# Designing a minibinder against cytochrome c

The surface this binder covers is formed by short helical stretches and adjoining loops of cytochrome c, an electron carrier, here from Pseudomonadota. All structures and binding changes below are computed predictions, not measurements.

Target: MNGLAAIVVMLVPFSVAAQEADVNAGAARAAVCFSCHGEDGVSKNSTWPNLAGQNSKYLVKQMKDFRDGRRQDPTMEAMARPLSDDDIVNISAYYSSLGRGDSSSGQQNRRR

Starting binder, 93 residues: SIEEELEELAEEVIELADELIELLKEIEKNVPGDDEEVKRYMAYFKAIRKYAIELYKDAKEENEKYKKTVIQIFKPLINSMKYFKKLLEKELQ

Folding the sequences together gives this model.
Amino acid sequence: MNGLAAIVVMLVPFSVAAQEADVNAGAARAAVCFSCHGEDGVSKNSTWPNLAGQNSKYLVKQMKDFRDGRRQDPTMEAMARPLSDDDIVNISAYYSSLGRGDSSSGQQNRRR
Amino acid sequence: SIEEELEELAEEVIELADELIELLKEIEKNVPGDDEEVKRYMAYFKAIRKYAIELYKDAKEENEKYKKTVIQIFKPLINSMKYFKKLLEKELQ
């Protein structure tokens, strides 16, 4: 067992704080997504899902899965492929921060 | 050829982005309004411009099937940018 290796791994996740989501950078990066998923995260085509208010970790996983081929869709695979991990985190934070267009998800923004 | 079409569409995205940024600068200068909205759209087209370069570089190294997929990504993006361009030109009339 090597405590130094475990510590280094933990320090790398602490550097994740430097990778903390940036919603404003995410909005700019997500601009390429707007033609399909909408700037407000509400798709105008039933073929493409709404992204507004979706769990950010779920979005991160889905985009990584598209990029790595674990989730298959030729268009989303190509779209996700140039995205860095930071891009994916930031885009996910942007869409996650949006209100759902037709939902009372205000409960999640609510005090209760 | 597929390679030629891919390059042409990537260049068109880049050119449209540059045109849209210039139109947004004219709107910021000449039309009273929310400068924050104009700055937001300029940032969007700068990001699209950069992304088009990145997507082209990736696709250039790939097989024909992948290149065709990227061509099909560029086409609706171009159409959306052209539509937005018409809206901006109308604002300047």

Substitutions are always in the binder. Each mutant is made from, and compared with, the working design, the best so far.

## Mutant 1

Problem: The starting binder has no reliable placement on the target. What does E62Q, in a loop, do?

Solution: The modelled interaction is essentially unchanged. Removing this charge leaves the placement uncertain, and E62 stays.

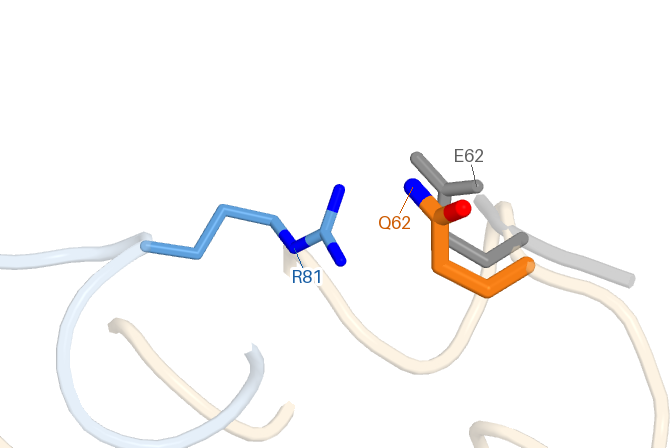
E62Q near target R81, with the old side chain gray, the new one orange and target residues blue. Only one of the repeated predictions is pictured each time, with dashes for its possible hydrogen bonds; some don't hold up in repeat predictions, and the text doesn't count them.

## Mutant 2

Problem: I73M puts a flexible side chain in helix 3, where no contacts are yet established. What follows?

Solution: The substitution is computed to be unfavorable and is dropped. Neither version docks reliably, so contacts cannot explain why.

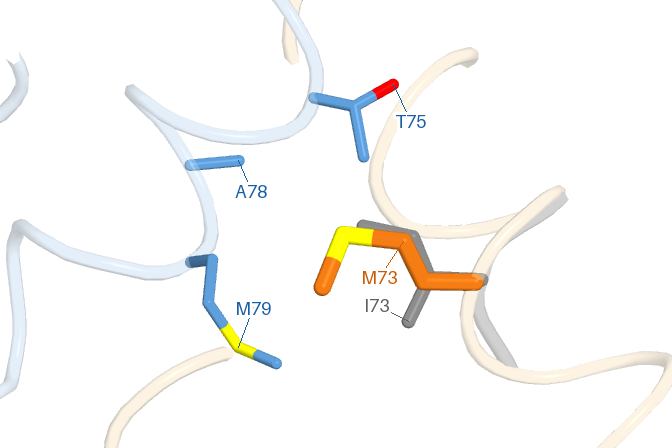
Overlay of I73M near target T75, A78 and M79.

## Mutant 3

Problem: Y51F removes a hydroxyl from helix 2 of the still unplaced binder. Does it matter?

Solution: The modelled interaction gets stronger, and Y51F is kept. The binder now docks with F51 against target V32, M79 and P82. This nonpolar patch probably has trouble accommodating tyrosine's hydroxyl.

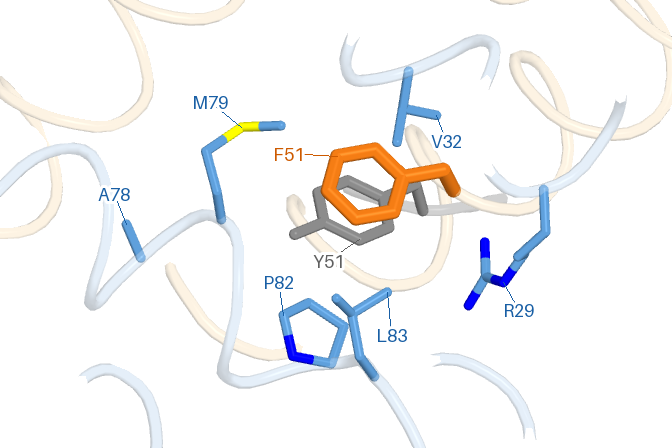
Y51F among target V32, M79 and P82.

## Mutant 4

Problem: Binder T69, in helix 3, rests against target P74. How does T69F fare?

Solution: It is computed to be highly unfavorable and is discarded. The docking becomes uncertain, perhaps because the ring is too bulky here.

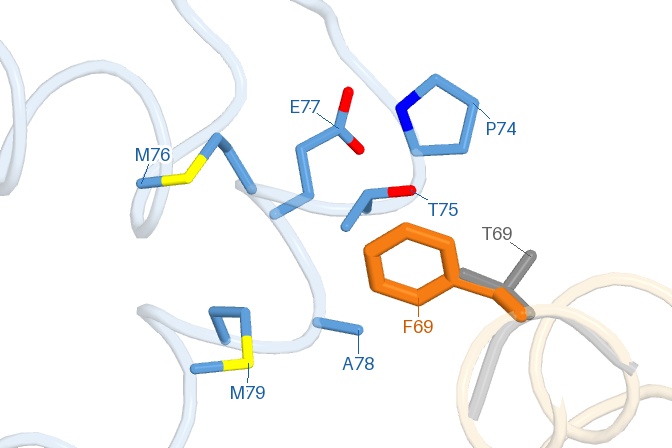
Overlay of T69F near target P74 and T75.

## Mutant 5

Problem: Binder A47 grazes target A28, R29 and V32, F51 sits on the nonpolar patch, and L87 has no consistent contact. What does A47M+F51Y+L87F do?

Solution: The modelled interaction gets much weaker, with no reliable placement, so the working design stands. Restoring tyrosine is a likely cause, given mutant 3, but the other substitutions may contribute.

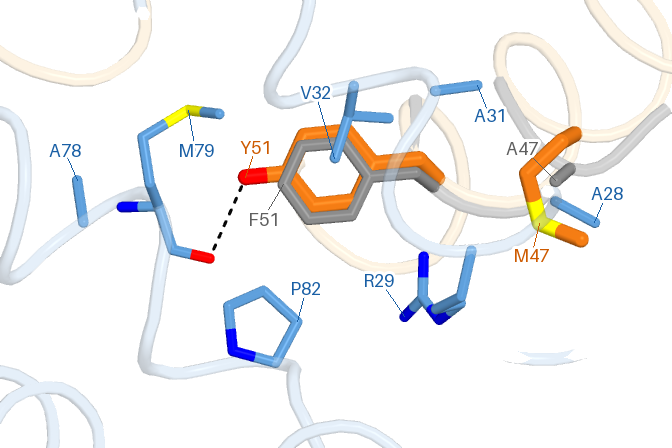
F51Y and A47M near target A28, V32 and M79.

## Mutant 6

Problem: F51N puts a small amide where the ring meets target V32, M79 and P82. What happens?

Solution: This is computed to be strongly unfavorable, and F51 stays. Dependable docking is lost, presumably because asparagine covers too little of the patch.

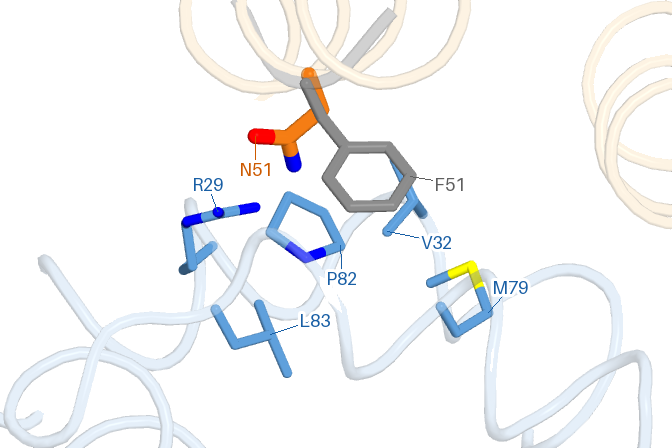
F51N beside target V32, M79 and P82.

## Mutant 7

Problem: Binder P76, in helix 3, only brushes target S35. What is the effect of P76I?

Solution: The modelled interaction strengthens, and I76 joins the working design. It lies against target C36, while binder S80 gains a hydrogen bond to target S35. Replacing proline may both regularize the helix and improve packing.

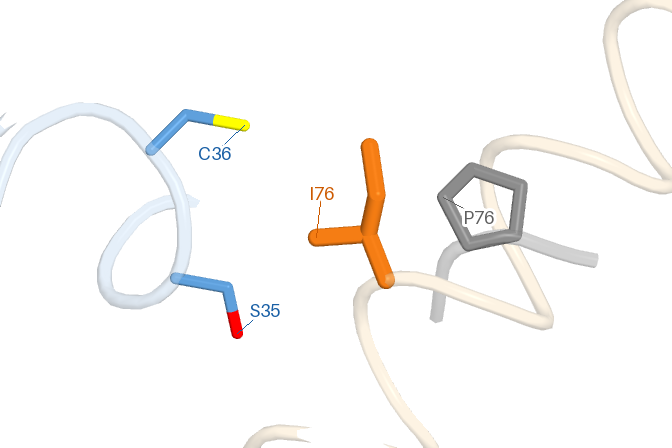
P76I beside target S35 and C36.

## Mutant 8

Problem: Binder E91, near the end of helix 3, makes no lasting target contact. What about E91Y?

Solution: It is computed to be neutral and is not kept. Tyrosine finds no steady partner either.

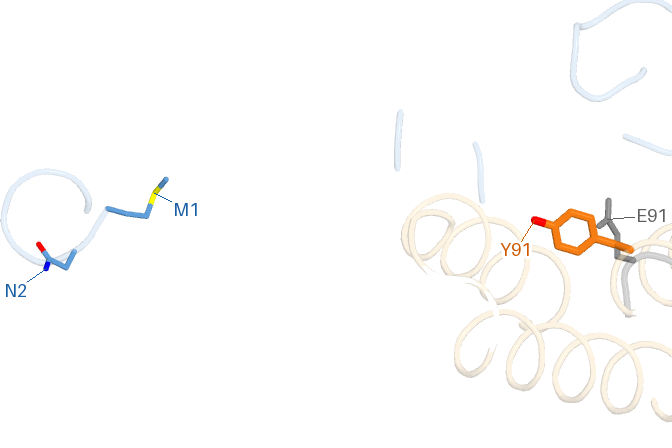
E91Y with target M1 and N2.

## Mutant 9

Problem: Binder E54, in helix 2, forms a salt bridge with target R29. What does E54V change?

Solution: The modelled interaction holds about level, so E54 stays. Valine contacts target P82, which may offset the lost bridge.

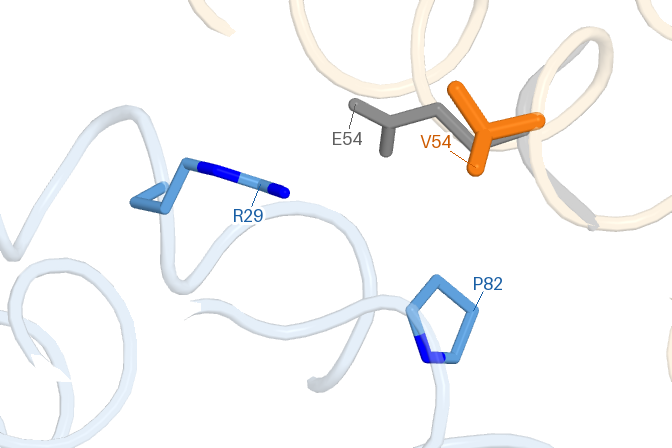
E54V near target R29 and P82.

## Mutant 10

Problem: Binder E37 has no steady partner, F51 covers the nonpolar patch, and I73 meets target T75 and M79. How does E37V+F51Y+I73T fare?

Solution: The combination is computed to be very unfavorable and is set aside. Tyrosine at 51 again accompanies uncertain docking, though the smaller, more polar T73 could also matter.

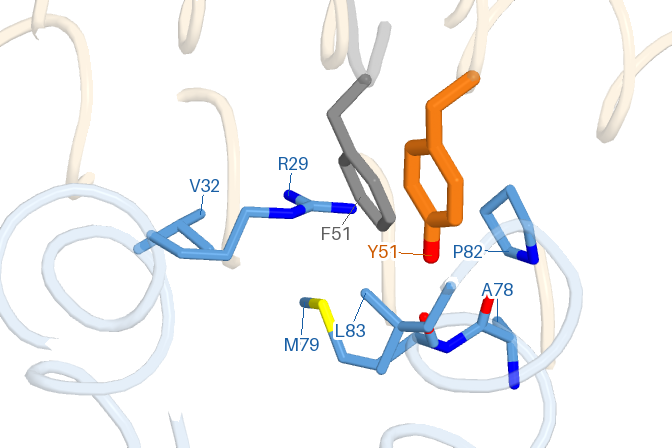
F51Y near target V32, M79 and P82.

## Mutant 11

Problem: In helix 2, R40 pairs with target E39. Binder Y44 hydrogen-bonds to E39 and lies along target A27, A28, A31 and F34, while F51 occupies its patch. What does R40L+Y44F+F51L do?

Solution: The modelled interaction weakens sharply, and nothing is kept. Docking is unreliable. Both polar links to E39 and the ring at 51 are removed together, so their effects cannot be separated.

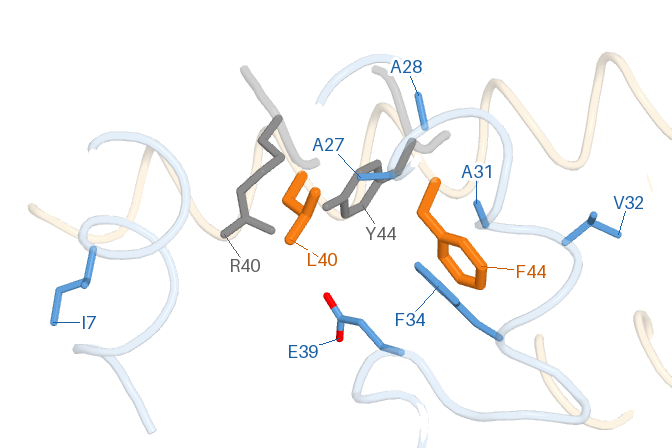
Y44F and R40L near target A28, F34 and E39.

## Mutant 12

Problem: Binder F51 contacts target V32, M79 and P82, and E54 pairs with target R29. What comes of F51H+E54V?

Solution: The pair is computed to be favorable and is carried forward. H51 keeps the ring's contacts, reaches target L83, and hydrogen-bonds to R29 and the backbone of M79. V54 meets P82, and binder D58 gains a salt bridge with target R81.

Since E54V alone was neutral, histidine probably drives the gain, perhaps helped by valine. Its compact ring seems to cover the patch while placing polar atoms where they find partners.

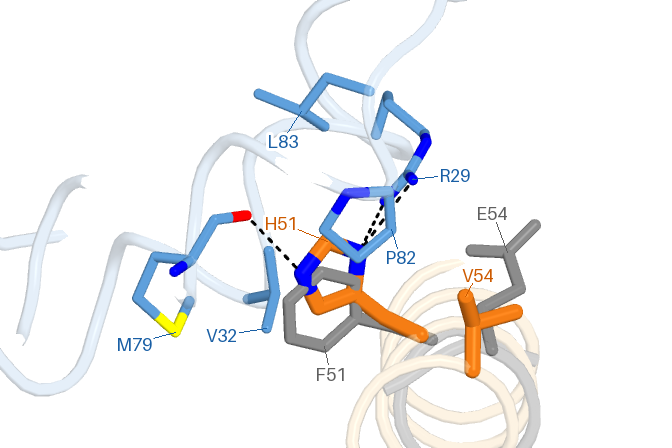
F51H and E54V near target R29, M79 and P82.

## Mutant 13

Problem: Binder S80, in helix 3, hydrogen-bonds to target S35. What does S80F do?

Solution: The modelled interaction hardly shifts, and S80 remains. Phenylalanine lies against target F34 and S35, possibly compensating for the lost bond and for binder L77 leaving target V32.

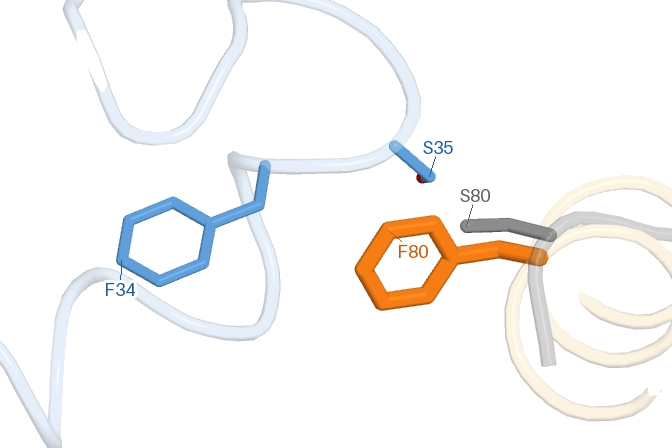
S80F beside target F34 and S35.

## Mutant 14

Problem: Binder Y44 contacts target A28, A31, F34 and E39, and V54 touches target P82. How does Y44Q+V54K fare?

Solution: It is computed to be markedly unfavorable and is dropped. The binder loses its defined placement. Lysine near target R29 could cause repulsion, but neither substitution is tested alone.

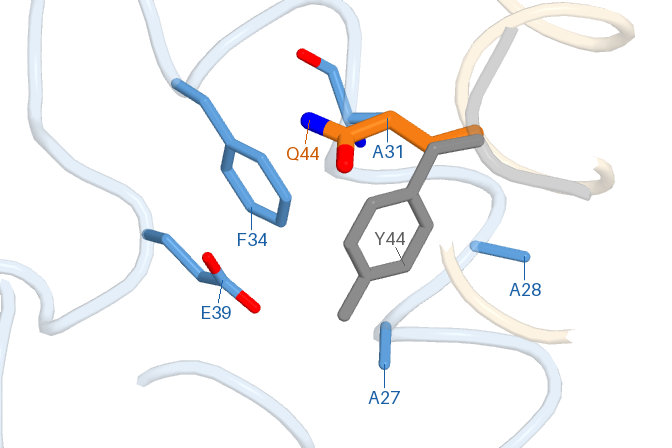
Overlay of Y44Q near target A28, F34 and E39.

## Mutant 15

Problem: In helix 2, Y41 skims target E39, H51 bonds to target R29 and M79, and L55 covers M79 and P82. What follows from Y41R+H51F+L55A?

Solution: The modelled interaction gets far weaker, so the working design stands. R41 finds no steady partner, F51 lacks histidine's hydrogen bonds, and A55 scarcely reaches P82. Binder R40 loses its bridge to target E39, and binder Y66 its bond to target R81. The losses probably add up.

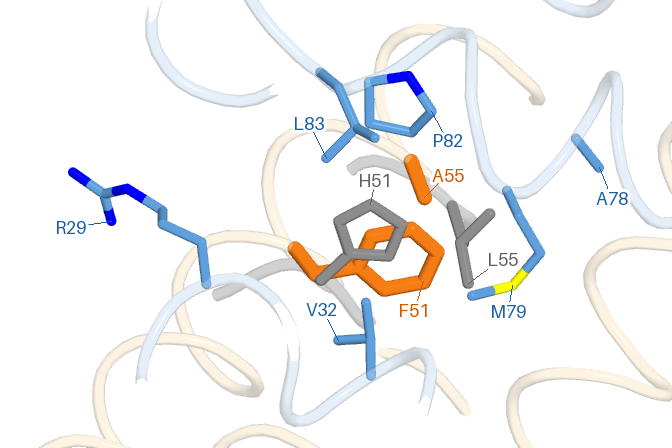
H51F and L55A near target R29, M79 and P82.

## Mutant 16

Problem: Binder H51 bonds to target R29 and M79, D58 pairs with target R81, and T69 touches target P74. What does H51F+D58I+T69I do?

Solution: The set is computed to be unfavorable and is not kept. F51 still covers the patch, I58 meets R81 and P82, and I69 meets P74. Nonpolar contact apparently fails to replace the hydrogen bonds and salt bridge.

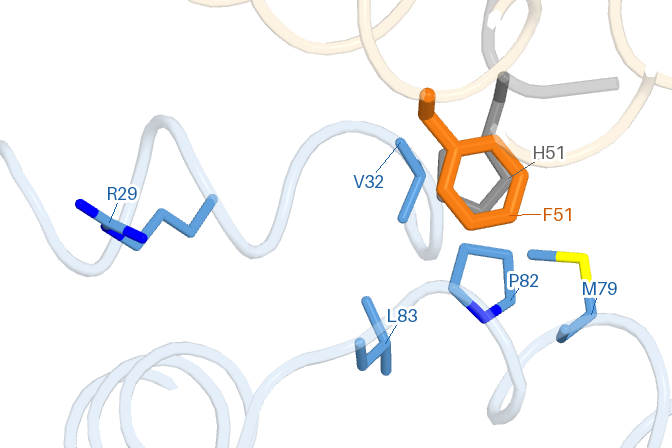
H51F near target R29, V32 and M79.

## Mutant 17

Problem: Binder Y66, in helix 3, rests on target A78 and hydrogen-bonds to target R81. What is the effect of Y66L?

Solution: The modelled interaction gets much weaker, and Y66 stays. Leucine hardly reaches either residue, and binder D58 loses its bridge to R81. Tyrosine may hold that arginine in position.

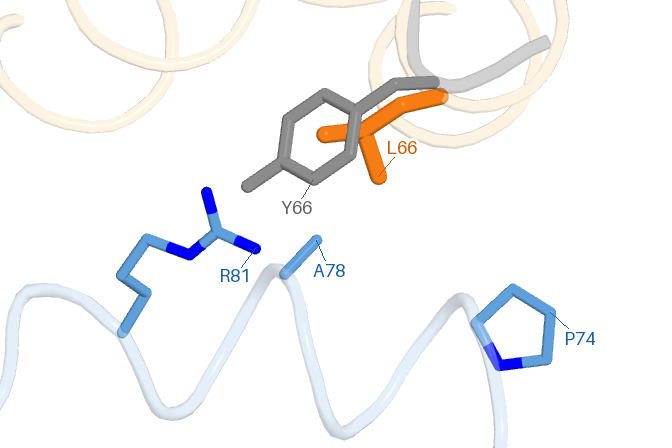
Y66L near target A78 and R81.

## Mutant 18

Problem: Binder E8, in helix 1, has no steady target contact. R40 and Y44 both engage target E39, and Y44 also covers target A28, A31 and F34. How does E8A+R40L+Y44Q fare?

Solution: The combination is computed to be favorable and becomes the working design. L40 lies on target A27 and A28, while Q44 touches A28 and A31 and hydrogen-bonds to the backbone of A27. A8 makes no steady contact.

Close fitting against these alanines may outweigh the links to E39. L40 and Q44 each appeared in a weaker-modelled mutant, so context seems to matter, and neither earns sole credit.

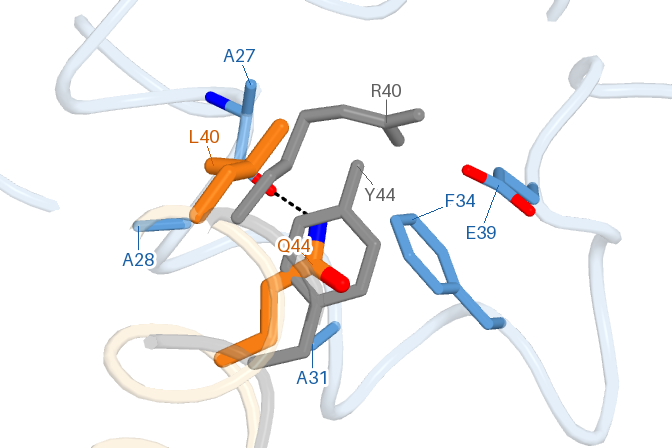
Y44Q and R40L near target A27, A28 and A31.

## Mutant 19

Problem: Binder K75, in helix 3, has no consistent target partner. What does K75H do?

Solution: It is computed to make little difference, and K75 stays. Histidine does not engage the target either.

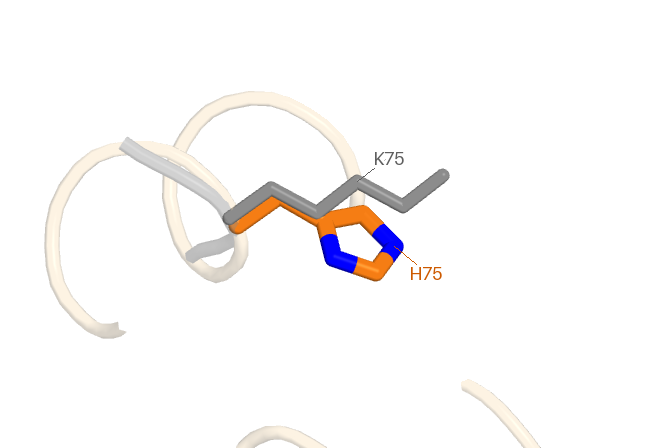
Close-up of K75H, with no target residue near enough to draw.

## What the predictions favor

The best design is mutant 18, carrying E8A+R40L+Y44Q+Y51H+E54V+P76I. It docks confidently, and its modelled interaction is far stronger than that of the start.

Final binder: SIEEELEALAEEVIELADELIELLKEIEKNVPGDDEEVKLYMAQFKAIRKHAIVLYKDAKEENEKYKKTVIQIFKILINSMKYFKKLLEKELQ

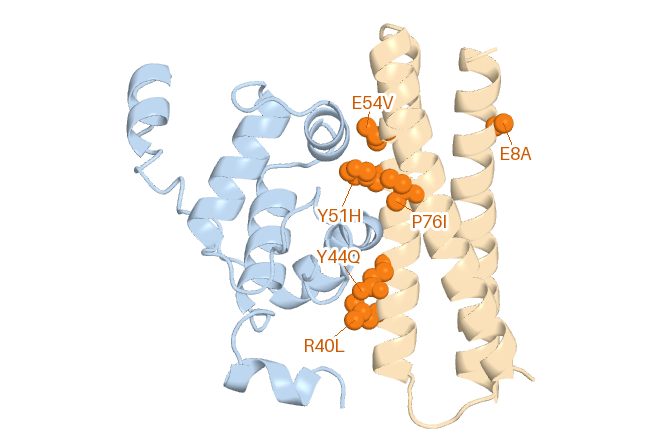
The final complex, with the target pale blue, the binder pale orange and side chains that differ from the start as orange spheres.

The predictions favor a compact ring at binder position 51, over target V32, M79 and P82, preferably histidine with its bonds to R29 and the M79 backbone. Binder I48, V54, L55 and I73 supply nonpolar contact around it.

On one flank, target R81 suits polar partners: tyrosine at binder position 66, supported by acidic D58 and E62. On the other, the target's alanines suit binder L40 with Q44, and nonpolar I76 meets target S35, C36 and W48.

The predictions argue against tyrosine or asparagine at 51, phenylalanine at 69 and leucine at 66. Lysine at 54 and alanine at 55 are suspect, though tested only in combinations. Lone substitutions at 75 and 91, which lack steady target contacts, bring no predicted gain.